The target is a bacterial CHY-type domain-containing protein.

Target sequence: MRIYGSTTDDATRCVHYATALDIVAIKFRCCGRYYPCYQCHAEGETHPAVRWPAAEWSERAILCGECRTELTITAYRQTTSCPACGAAFNERCGLHAHLYFEVPEPAPEPTPEPATAPPEGIRE

Starting nanobody, numbered sequentially rather than by an antibody scheme: QLQLVESGGGLVQAGGSLRLSCTASGSVQMWGWFRQGPGKEREFVAVIIVANDFTYYVDSVKGRFTISRDNAKNTLYLQMNSLKSEDTAVYYCAAESRRDPYEDYWGKGTRVTVSS

This is the structural model for those sequences.
């Protein structure tokens, strides 16, 4: 399995993210290639990244760099460590998730509808 | 330690426009906007990647909101057009610092109220 980008070791660390916990590579939906991070993809490709829609999160698009086990996106988003080897992953805020995945927005709260049903609406 | 200062919030009529700004005290690798409406969890709005200016938006704002940046002013913008009452929220700037990419930094937020 080939990892693209500016890797600095066999655990998929790169010039952009190289802490002990930066051991995850992501397969990009647009090209099917594994990169260590969004910047490696942006520097290595001429096409824009395409995020994974939630309907496709059963895809094995996450690679643990320590043991080379592939995880589904769903499994990755539910864990803080590799389920196969126990290596800890970097826990990052939700901003990073939106670089790689189309995280669904919550269902819209029911907004007050225009009052077309007079007997049941509460008029506070 | 990266600081983010939002501005530009206010009261605006439905259908109107507003531009939010976020000035950063240091270099960022990516940054974007989140919002929190009344009684709701904070939700993603938009992000821009500094390396290539790629942008991503939540579906509910596509075509109405535009994220952009001005590198010389170290400032992120969110142009909000065709505003709806559902856009009422406190808007937060968030960023990943270039010098410390493992800490996410958040502004204090700017309130946007869309009246009908």
């Amino acid at each position: 399995m080939r990892i693209y980008g500016s890797t600095t070791d066999d655990a998929t660390r790169c010039v952009h993210y190289a802490t002990a916990l930066d051991i995850v590579a992501i397969k990009f939906r647009c090209c099917g290639r594994y990169y260590p991070c969004y910047q490696c993809h942006a520097e290595g490709e001429t096409h824009p990244a395409v995020r994974w829609p939630a309907a496709e999160w059963s895809e094995r698009a996450i690679l643990c760099g320590e043991c080379r086990t592939e995880l589904t996106i769903t499994a990755y988003r539910q864990t803080t460590s590799c389920p196969a080897c126990g290596a800890a992953f970097n826990e990052r805020c939700g901003l990073h998730a939106h670089l790689y995945f189309e995280v669904p927005e919550p269902a819209p709260e029911p907004t007050p509808e225009p009052a077309t049903a007079p007997p049941e609406g509460i008029r506070e | 330690q990266l600081q983010l200062v939002e501005s530009g919030g206010g009261l605006v009529q439905a259908g109107g426009s507003l531009r939010l700004s976020c000035t950063a005290s240091g270099s960022v690798q990516m940054w974007g906007w989140f919002r929190q409406g009344p009684g709701k969890e904070r939700e993603f709005v938009a992000v821009i990647i500094v390396a290539n200016d790629f942008t991503y938006y939540v579906d509910s704002v596509k075509g109405r909101f535009t994220i952009s940046r001005d590198n010389a002013k170290n400032t992120l913008y969110l142009q909000m057009n065709s505003l709806k009452s559902e856009d009422t929220a406190v808007y937060y700037c968030a960023a990943e610092s270039r010098r410390d990419p493992y800490e996410d930094y958040w502004g204090k937020g700017t309130r946007v109220t869309v009246s009908s």

Every structure and binding outcome described here was predicted by computation, not measured.

## Step 1: position 96

Mutating the binder's glutamate 96 to phenylalanine was predicted to impair binding. An acidic side chain gave way to a bulky, nonpolar ring, but neither version could be placed reliably on the target, so no contact explained the decline. The starting design remained the parent sequence, the best design so far and the basis of the next mutation.

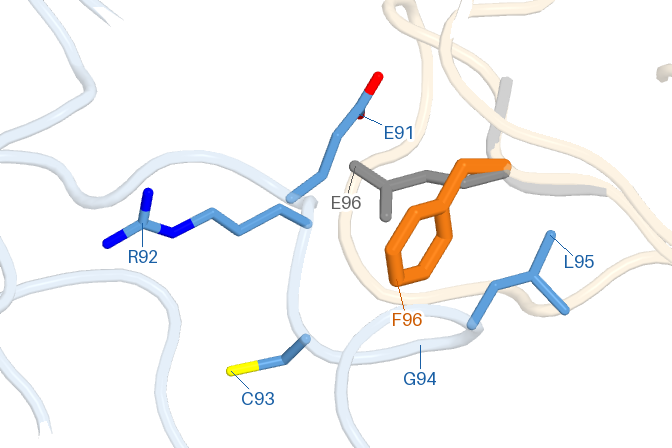
Glutamate 96 (gray) to phenylalanine (orange), with the old binder overlaid on the new pose and target Arg92, Cys93 and Leu95 in blue. These views use one predicted model apiece and draw its polar contacts as dashes; the text follows the consensus of the predictions, so the two can differ.

## Step 2: positions 56, 96 and 102

Changing tyrosine 56 to alanine, glutamate 96 to methionine and tyrosine 102 to glutamine gave a binder that ranked lower than the parent sequence. Two aromatic rings and a charge were removed together. With the binding geometry still uncertain, the cost could not be traced to any of them.

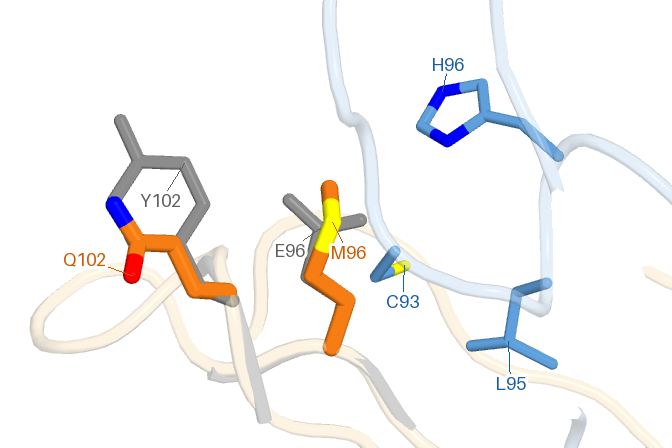
Glutamate 96 to methionine and tyrosine 102 to glutamine near target Cys93, Leu95 and His96, with the old binder overlaid.

## Step 3: positions 56, 96 and 102

With the binder's tyrosine 56 mutated to threonine, glutamate 96 to methionine and tyrosine 102 to asparagine, predicted binding was again weaker. No dependable model of the complex emerged to show why, and the variant was set aside.

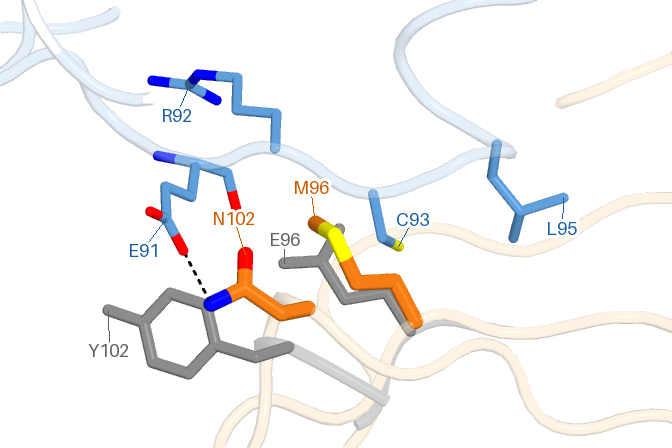
Glutamate 96 to methionine and tyrosine 102 to asparagine near target Glu91, Arg92 and Leu95, with the old binder overlaid.

## Step 4: position 101

Mutation of proline 101 to phenylalanine left predicted affinity about the same. Unlike the parent sequence, this variant could be positioned on the target, with its new ring against target Tyr17 and Thr19. That packing brought no clear advantage, and the proline was retained.

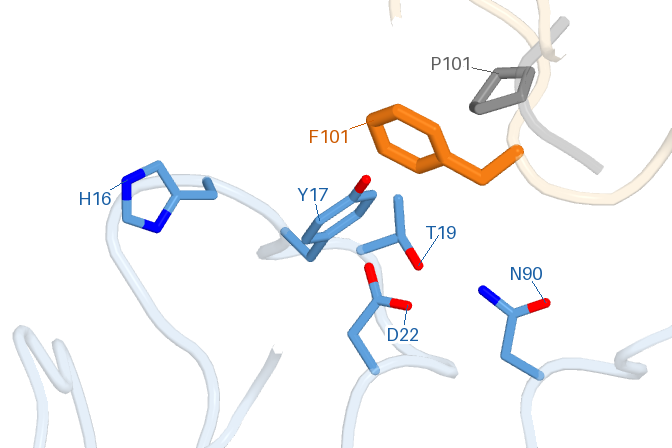
Proline 101 to phenylalanine near target Tyr17 and Thr19, with the old binder overlaid.

## Step 5: position 29

Changing glutamine 29 to asparagine made predicted binding far stronger. The binder now took up a well-defined position, with its Asn29 resting against target Gln39. Asparagine keeps the amide of glutamine on a side chain one carbon shorter, which may have fitted better here, although this contact alone hardly accounted for so large a gain. The variant became the parent sequence.

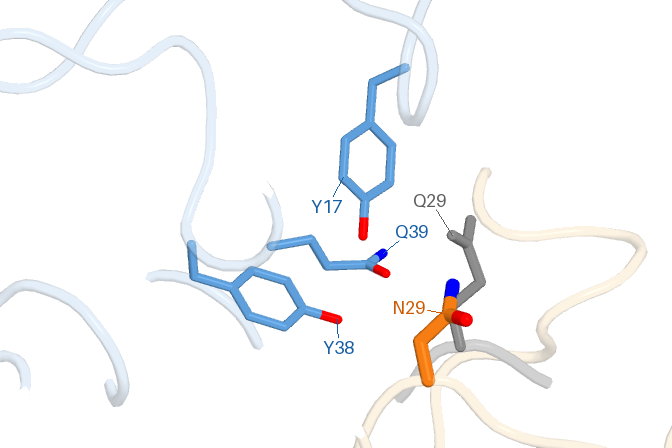
Glutamine 29 to asparagine beside target Tyr17, Tyr38 and Gln39.

## Step 6: positions 52, 101 and 104

A variant combining asparagine 52 to phenylalanine, proline 101 to glycine and aspartate 104 to tryptophan ranked far lower. In the parent sequence, Asn52 grazed target Ala42, Pro101 lay against target Tyr17, and Asp104 met target Leu95. Afterward the binder could no longer be placed reliably. The added bulk may have crowded the interface, or glycine may have loosened the loop that proline stiffened.

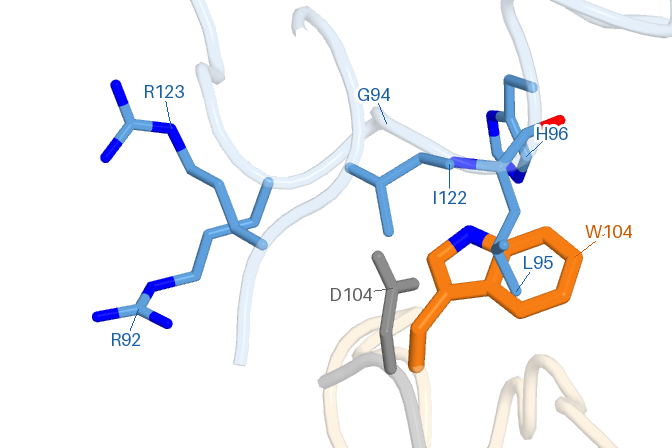
Aspartate 104 to tryptophan near target Arg92, Leu95 and His96, with the variant overlaid on the earlier pose.

## Step 7: position 103

Predicted affinity decreased sharply when glutamate 103 was mutated to phenylalanine. The glutamate had formed a salt bridge with target Arg92, whereas the ring settled against target Leu95 and His96. The binder shifted, gaining hydrogen bonds through its Pro101 backbone, but its Met30 and Phe34 left target Leu95 and its Val47 left target Leu99. The new contacts apparently could not repay the lost charge pairing and hydrophobic packing.

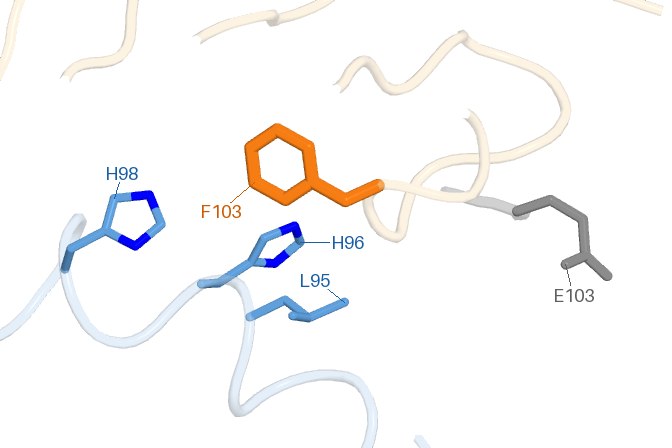
Glutamate 103 to phenylalanine near target Leu95, His96 and His98, with the old binder overlaid.

## Step 8: positions 30, 31 and 51

Together, methionine 30 to isoleucine, tryptophan 31 to methionine and alanine 51 to isoleucine were predicted to improve binding. Binder Ala51 had only brushed target Ala42, while the larger isoleucine reached target Glu43 on the same helix. Binder Ile30 kept the methionine's contacts with target Tyr38 and Leu99, though not Leu95 in this model, and neither residue at position 31 touched the target consistently.

Better filling of the space beside the helix was one plausible cause, but no mutation was tested alone. All three entered the parent sequence, even though binder Asn29 lost its contact with target Gln39.

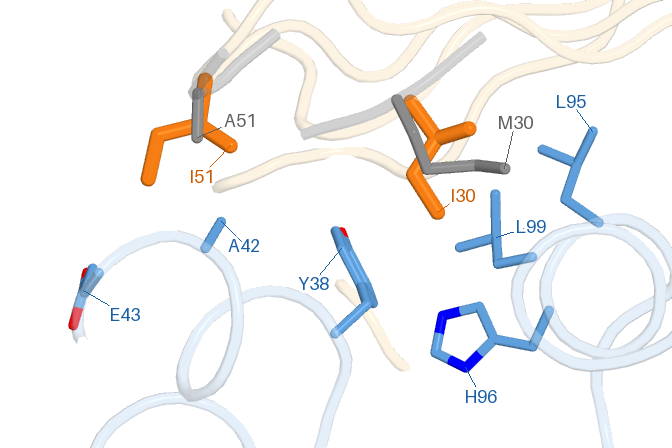
Methionine 30 to isoleucine and alanine 51 to isoleucine among target Tyr38, Ala42, Glu43 and Leu99.

## Step 9: position 56

The mutation of tyrosine 56 to tryptophan ranked lower than the parent sequence. Tyrosine had packed against target Arg51 and hydrogen-bonded to the backbone of target Ala49. Tryptophan touched target Ala49, Arg51 and Leu99 but lacked that bond, suggesting that a well-placed hydroxyl mattered more here than a larger ring.

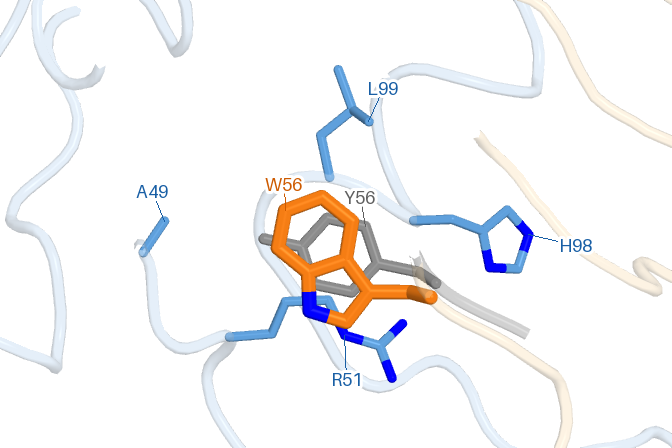
Tyrosine 56 to tryptophan beside target Ala49, Arg51 and Leu99.

## Step 10: position 56

Changing tyrosine 56 to glutamate weakened predicted binding. The carboxylate formed a salt bridge with target Arg51, and binder Glu96 gained another with target Arg92. However, the hydrogen bond to target Ala49 disappeared, as did those from binder Ser60 to target Glu105 and binder Tyr102 to target Ala18. Charged groups must shed water to pair, so the salt bridges may have been worth less than the bonds lost. Tyrosine was kept.

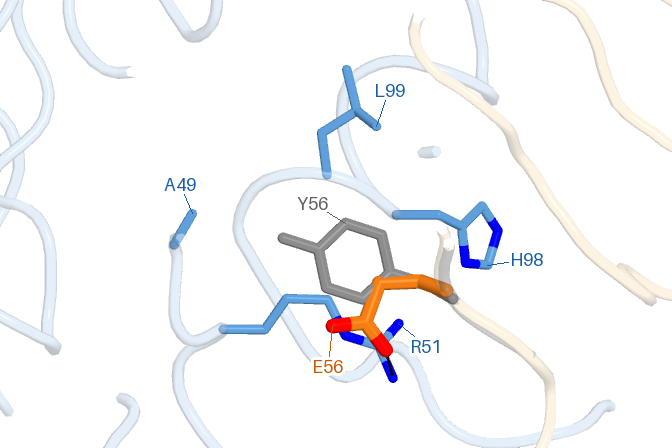
Tyrosine 56 to glutamate beside target Ala49 and Arg51.

## Step 11: position 54

Mutating phenylalanine 54 to glutamine increased predicted affinity. The ring had simply rested on target Pro48. Glutamine preserved that contact, extended it to target Ala49 and hydrogen-bonded to that residue's backbone. An amide probably suited this loop because it could satisfy a polar backbone group, as phenylalanine could not.

Elsewhere, binder Ile51 gained contact with target Ala42, and target Arg92 gained a salt bridge to binder Glu96 and a hydrogen bond to the backbone of binder Pro101. This variant became the parent sequence.

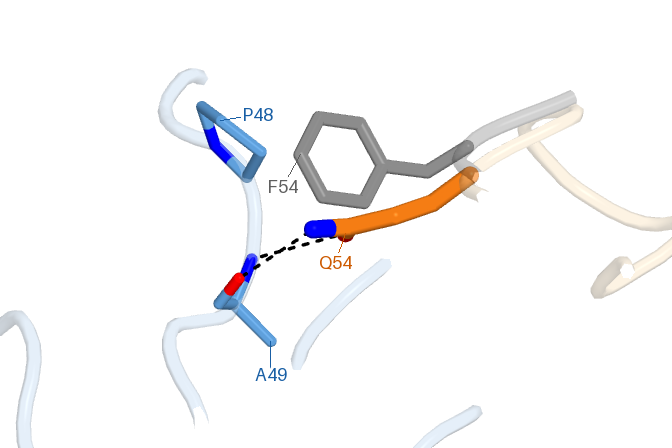
Phenylalanine 54 to glutamine beside target Pro48 and Ala49.

## Step 12: positions 54, 101 and 102

The combination of glutamine 54 to phenylalanine, proline 101 to serine and tyrosine 102 to isoleucine was predicted to impair binding. Target Ala49 lost its hydrogen bonds to binder positions 54 and 56. Serine still touched target Tyr17 but lacked the proline's backbone bond to target Arg92, and isoleucine kept target Thr19 while losing Tyr17. The result agreed with a preference for glutamine at 54, although the other mutations may have contributed.

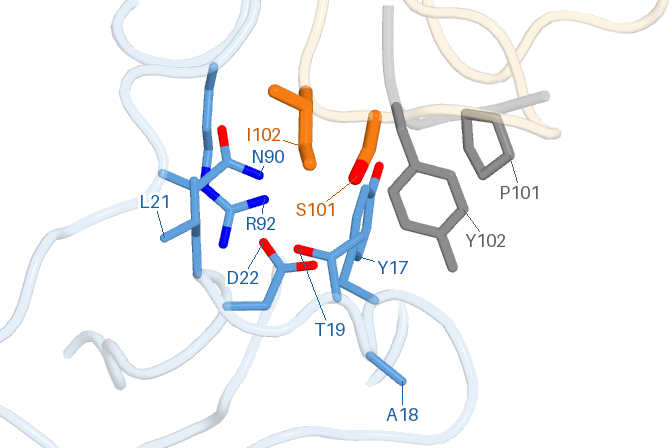
Proline 101 to serine and tyrosine 102 to isoleucine near target Tyr17, Thr19 and Arg92.

## Step 13: positions 52, 56 and 96

With asparagine 52 changed to aspartate, tyrosine 56 to histidine and glutamate 96 to aspartate, the design ranked lower. Binder Glu96 had hydrogen-bonded to target Tyr17, Tyr38 and His96 while pairing with Arg92. The shorter aspartate reached only Tyr17 and His96 of that group, although binder Asp52 now bonded to target Tyr38. Binder His56 bonded to target Arg51 instead of the Ala49 backbone. Reduced reach at either 56 or 96 could have caused the decline.

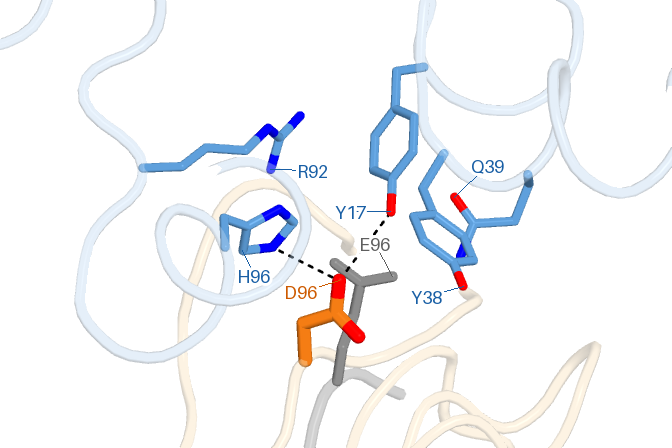
Glutamate 96 to aspartate among target Tyr17, Tyr38, Arg92 and His96.

## Step 14: position 99

Predicted binding was essentially unchanged by mutating the binder's arginine 99 to serine. Neither side chain made lasting contact with the target. Target Arg92 lost its links to binder Glu96 and Pro101 without evident cost, which suggested that they were dispensable. The parent sequence was retained.

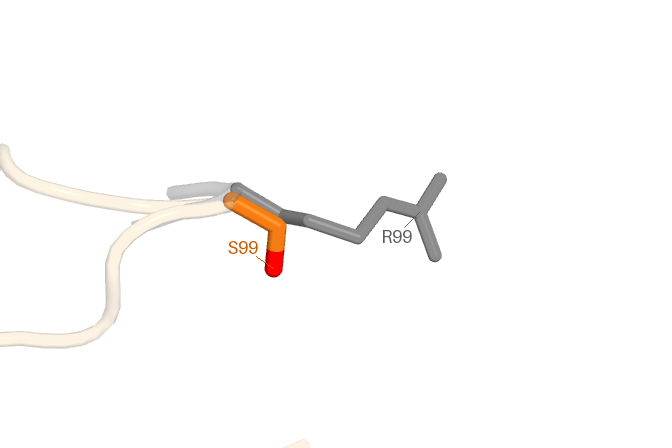
Arginine 99 to serine, with no target residue near enough to be drawn.

## Step 15: position 94

The mutation of alanine 94 to isoleucine ranked about level with the parent sequence and was not adopted. Both side chains touched target Leu95, while binder Gln54 lost its packing against target Ala49 in the variant. There seemed to be room for a larger nonpolar group, but it found no new partner.

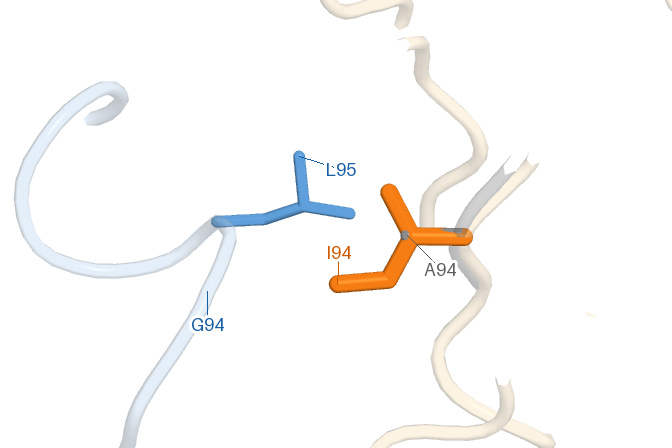
Alanine 94 to isoleucine beside target Gly94 and Leu95.

## Step 16: positions 47, 52 and 102

Mutating valine 47 to methionine, asparagine 52 to methionine and tyrosine 102 to asparagine decreased predicted affinity. Binder Met47 added target His98 to the valine's contact with Leu99, and binder Met52 packed against target Tyr38 and Ala42. Binder Asn102 exchanged packing on target Tyr17 for a hydrogen bond to target Arg92. Meanwhile, binder Ile51 lost target Ala42 and Glu43, and binder Gln54 lost target Pro48. The longer side chains may have displaced their neighbors, or the missing ring may have mattered.

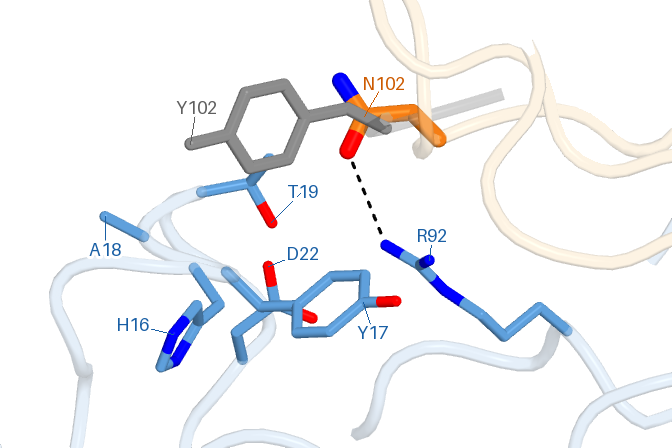
Tyrosine 102 to asparagine near target Tyr17, Thr19 and Arg92.

## Step 17: positions 56, 96 and 101

After tyrosine 56 was changed to glutamine, glutamate 96 to tyrosine and proline 101 to tyrosine, predicted binding was far weaker. The original residues had engaged both the target's Ala49 loop and its cluster of Tyr17, Tyr38, Arg92 and His96. The variant had no trustworthy placement, so the cause remained uncertain, but disturbing both regions at once probably removed too much support.

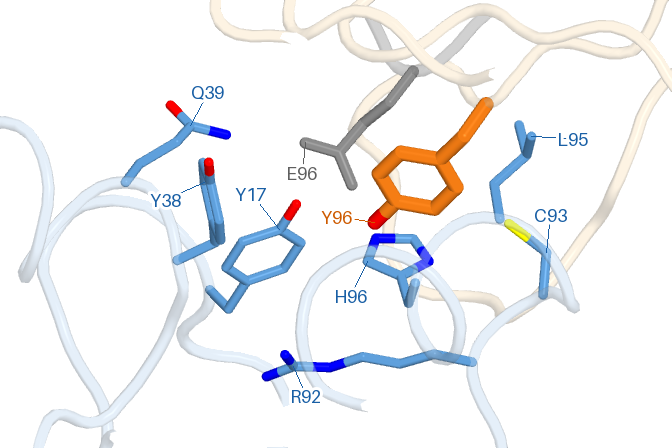
Glutamate 96 to tyrosine among target Tyr17, Tyr38, Arg92 and His96.

## Step 18: positions 30, 102 and 104

Combining isoleucine 30 to leucine, tyrosine 102 to histidine and aspartate 104 to tyrosine made little difference to predicted affinity. The binder shifted, and its His102 kept target Tyr17, left Thr19 and hydrogen-bonded to target Asp22 and Asn90. Its Tyr104 lay against target Cys93 and His96, whereas aspartate had only skimmed that region. Losses may have offset these gains, since binder Leu30 missed target Leu99, and binder Glu96 and Pro101 lost their bonds to target Arg92. The parent sequence stood.

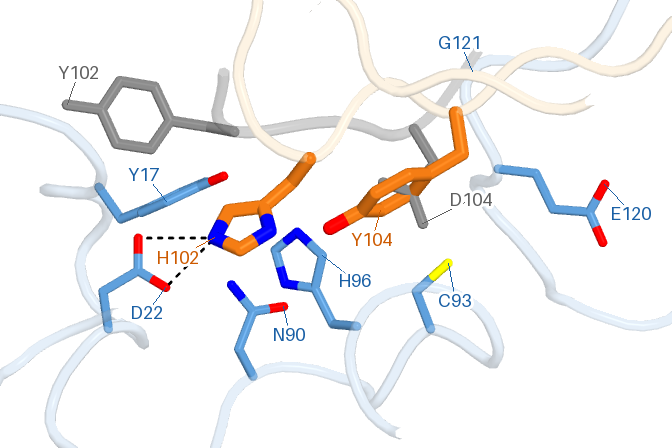
Tyrosine 102 to histidine and aspartate 104 to tyrosine near target Asp22, Asn90, Cys93 and His96.

## Step 19: position 30

On its own, isoleucine 30 to leucine ranked about the same as the parent sequence. Isoleucine touched target Tyr38, Leu95 and Leu99, and leucine kept all but Leu99. This hydrophobic patch appeared to tolerate either branching pattern, and isoleucine was retained.

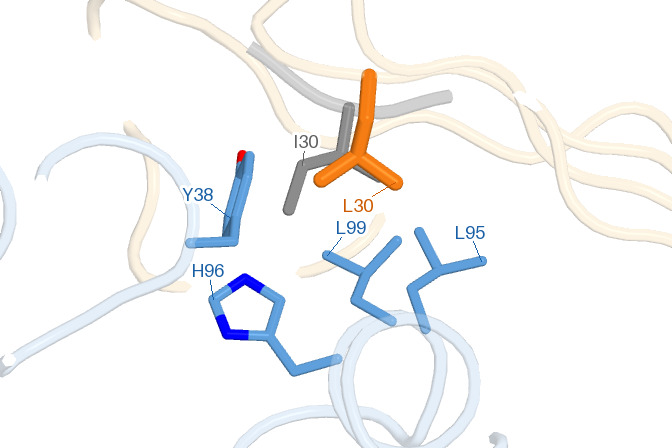
Isoleucine 30 to leucine among target Tyr38, Leu95 and Leu99.

## The final design and the target's preferences

The best design was the one from step 11. It carried glutamine 29 to asparagine, methionine 30 to isoleucine, tryptophan 31 to methionine, alanine 51 to isoleucine and phenylalanine 54 to glutamine. It ranked far higher than the start, and its interface was predicted with confidence.

Final sequence: QLQLVESGGGLVQAGGSLRLSCTASGSVNIMGWFRQGPGKEREFVAVIIVINDQTYYVDSVKGRFTISRDNAKNTLYLQMNSLKSEDTAVYYCAAESRRDPYEDYWGKGTRVTVSS

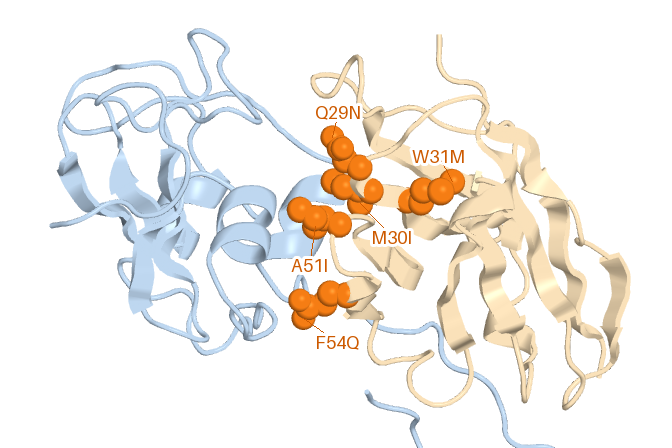
The final complex, with the target pale blue, the binder pale orange and the side chains that differ from the start as orange spheres.

The predictions favor nonpolar side chains over the target's helical patch of Tyr38, Leu95 and Leu99, supplied by binder Ile30, Phe34, Val47, Ile49 and Ala94. Leucine at 30 or isoleucine at 94 served about equally well. Binder Ile51 extended the packing to target Ala42 and Glu43, although its benefit was never isolated. Asparagine is strongly favored over glutamine at binder position 29, for reasons the final contacts did not reveal.

Around this patch, the predictions favor polar groups with the reach to meet their partners. Binder Gln54 and Tyr56 both hydrogen-bonded to the backbone of target Ala49, and binder Ser60 bonded to target Glu105. Binder Glu96 linked target Tyr17, Tyr38 and His96, with a salt bridge to Arg92 that seemed less important. Binder Pro101 and Tyr102 covered target Tyr17, and only a variant that kept a ring at 102 changed that position without ranking lower.

The predictions argue against replacing binder Tyr56 or Glu96, since every variant that did so ranked lower, though many carried other mutations. They also disfavor phenylalanine in place of binder Glu103. More generally, extra bulk or a new salt bridge brought no predicted benefit when it came at the expense of the hydrogen bonds to target Ala49 or the established hydrophobic packing.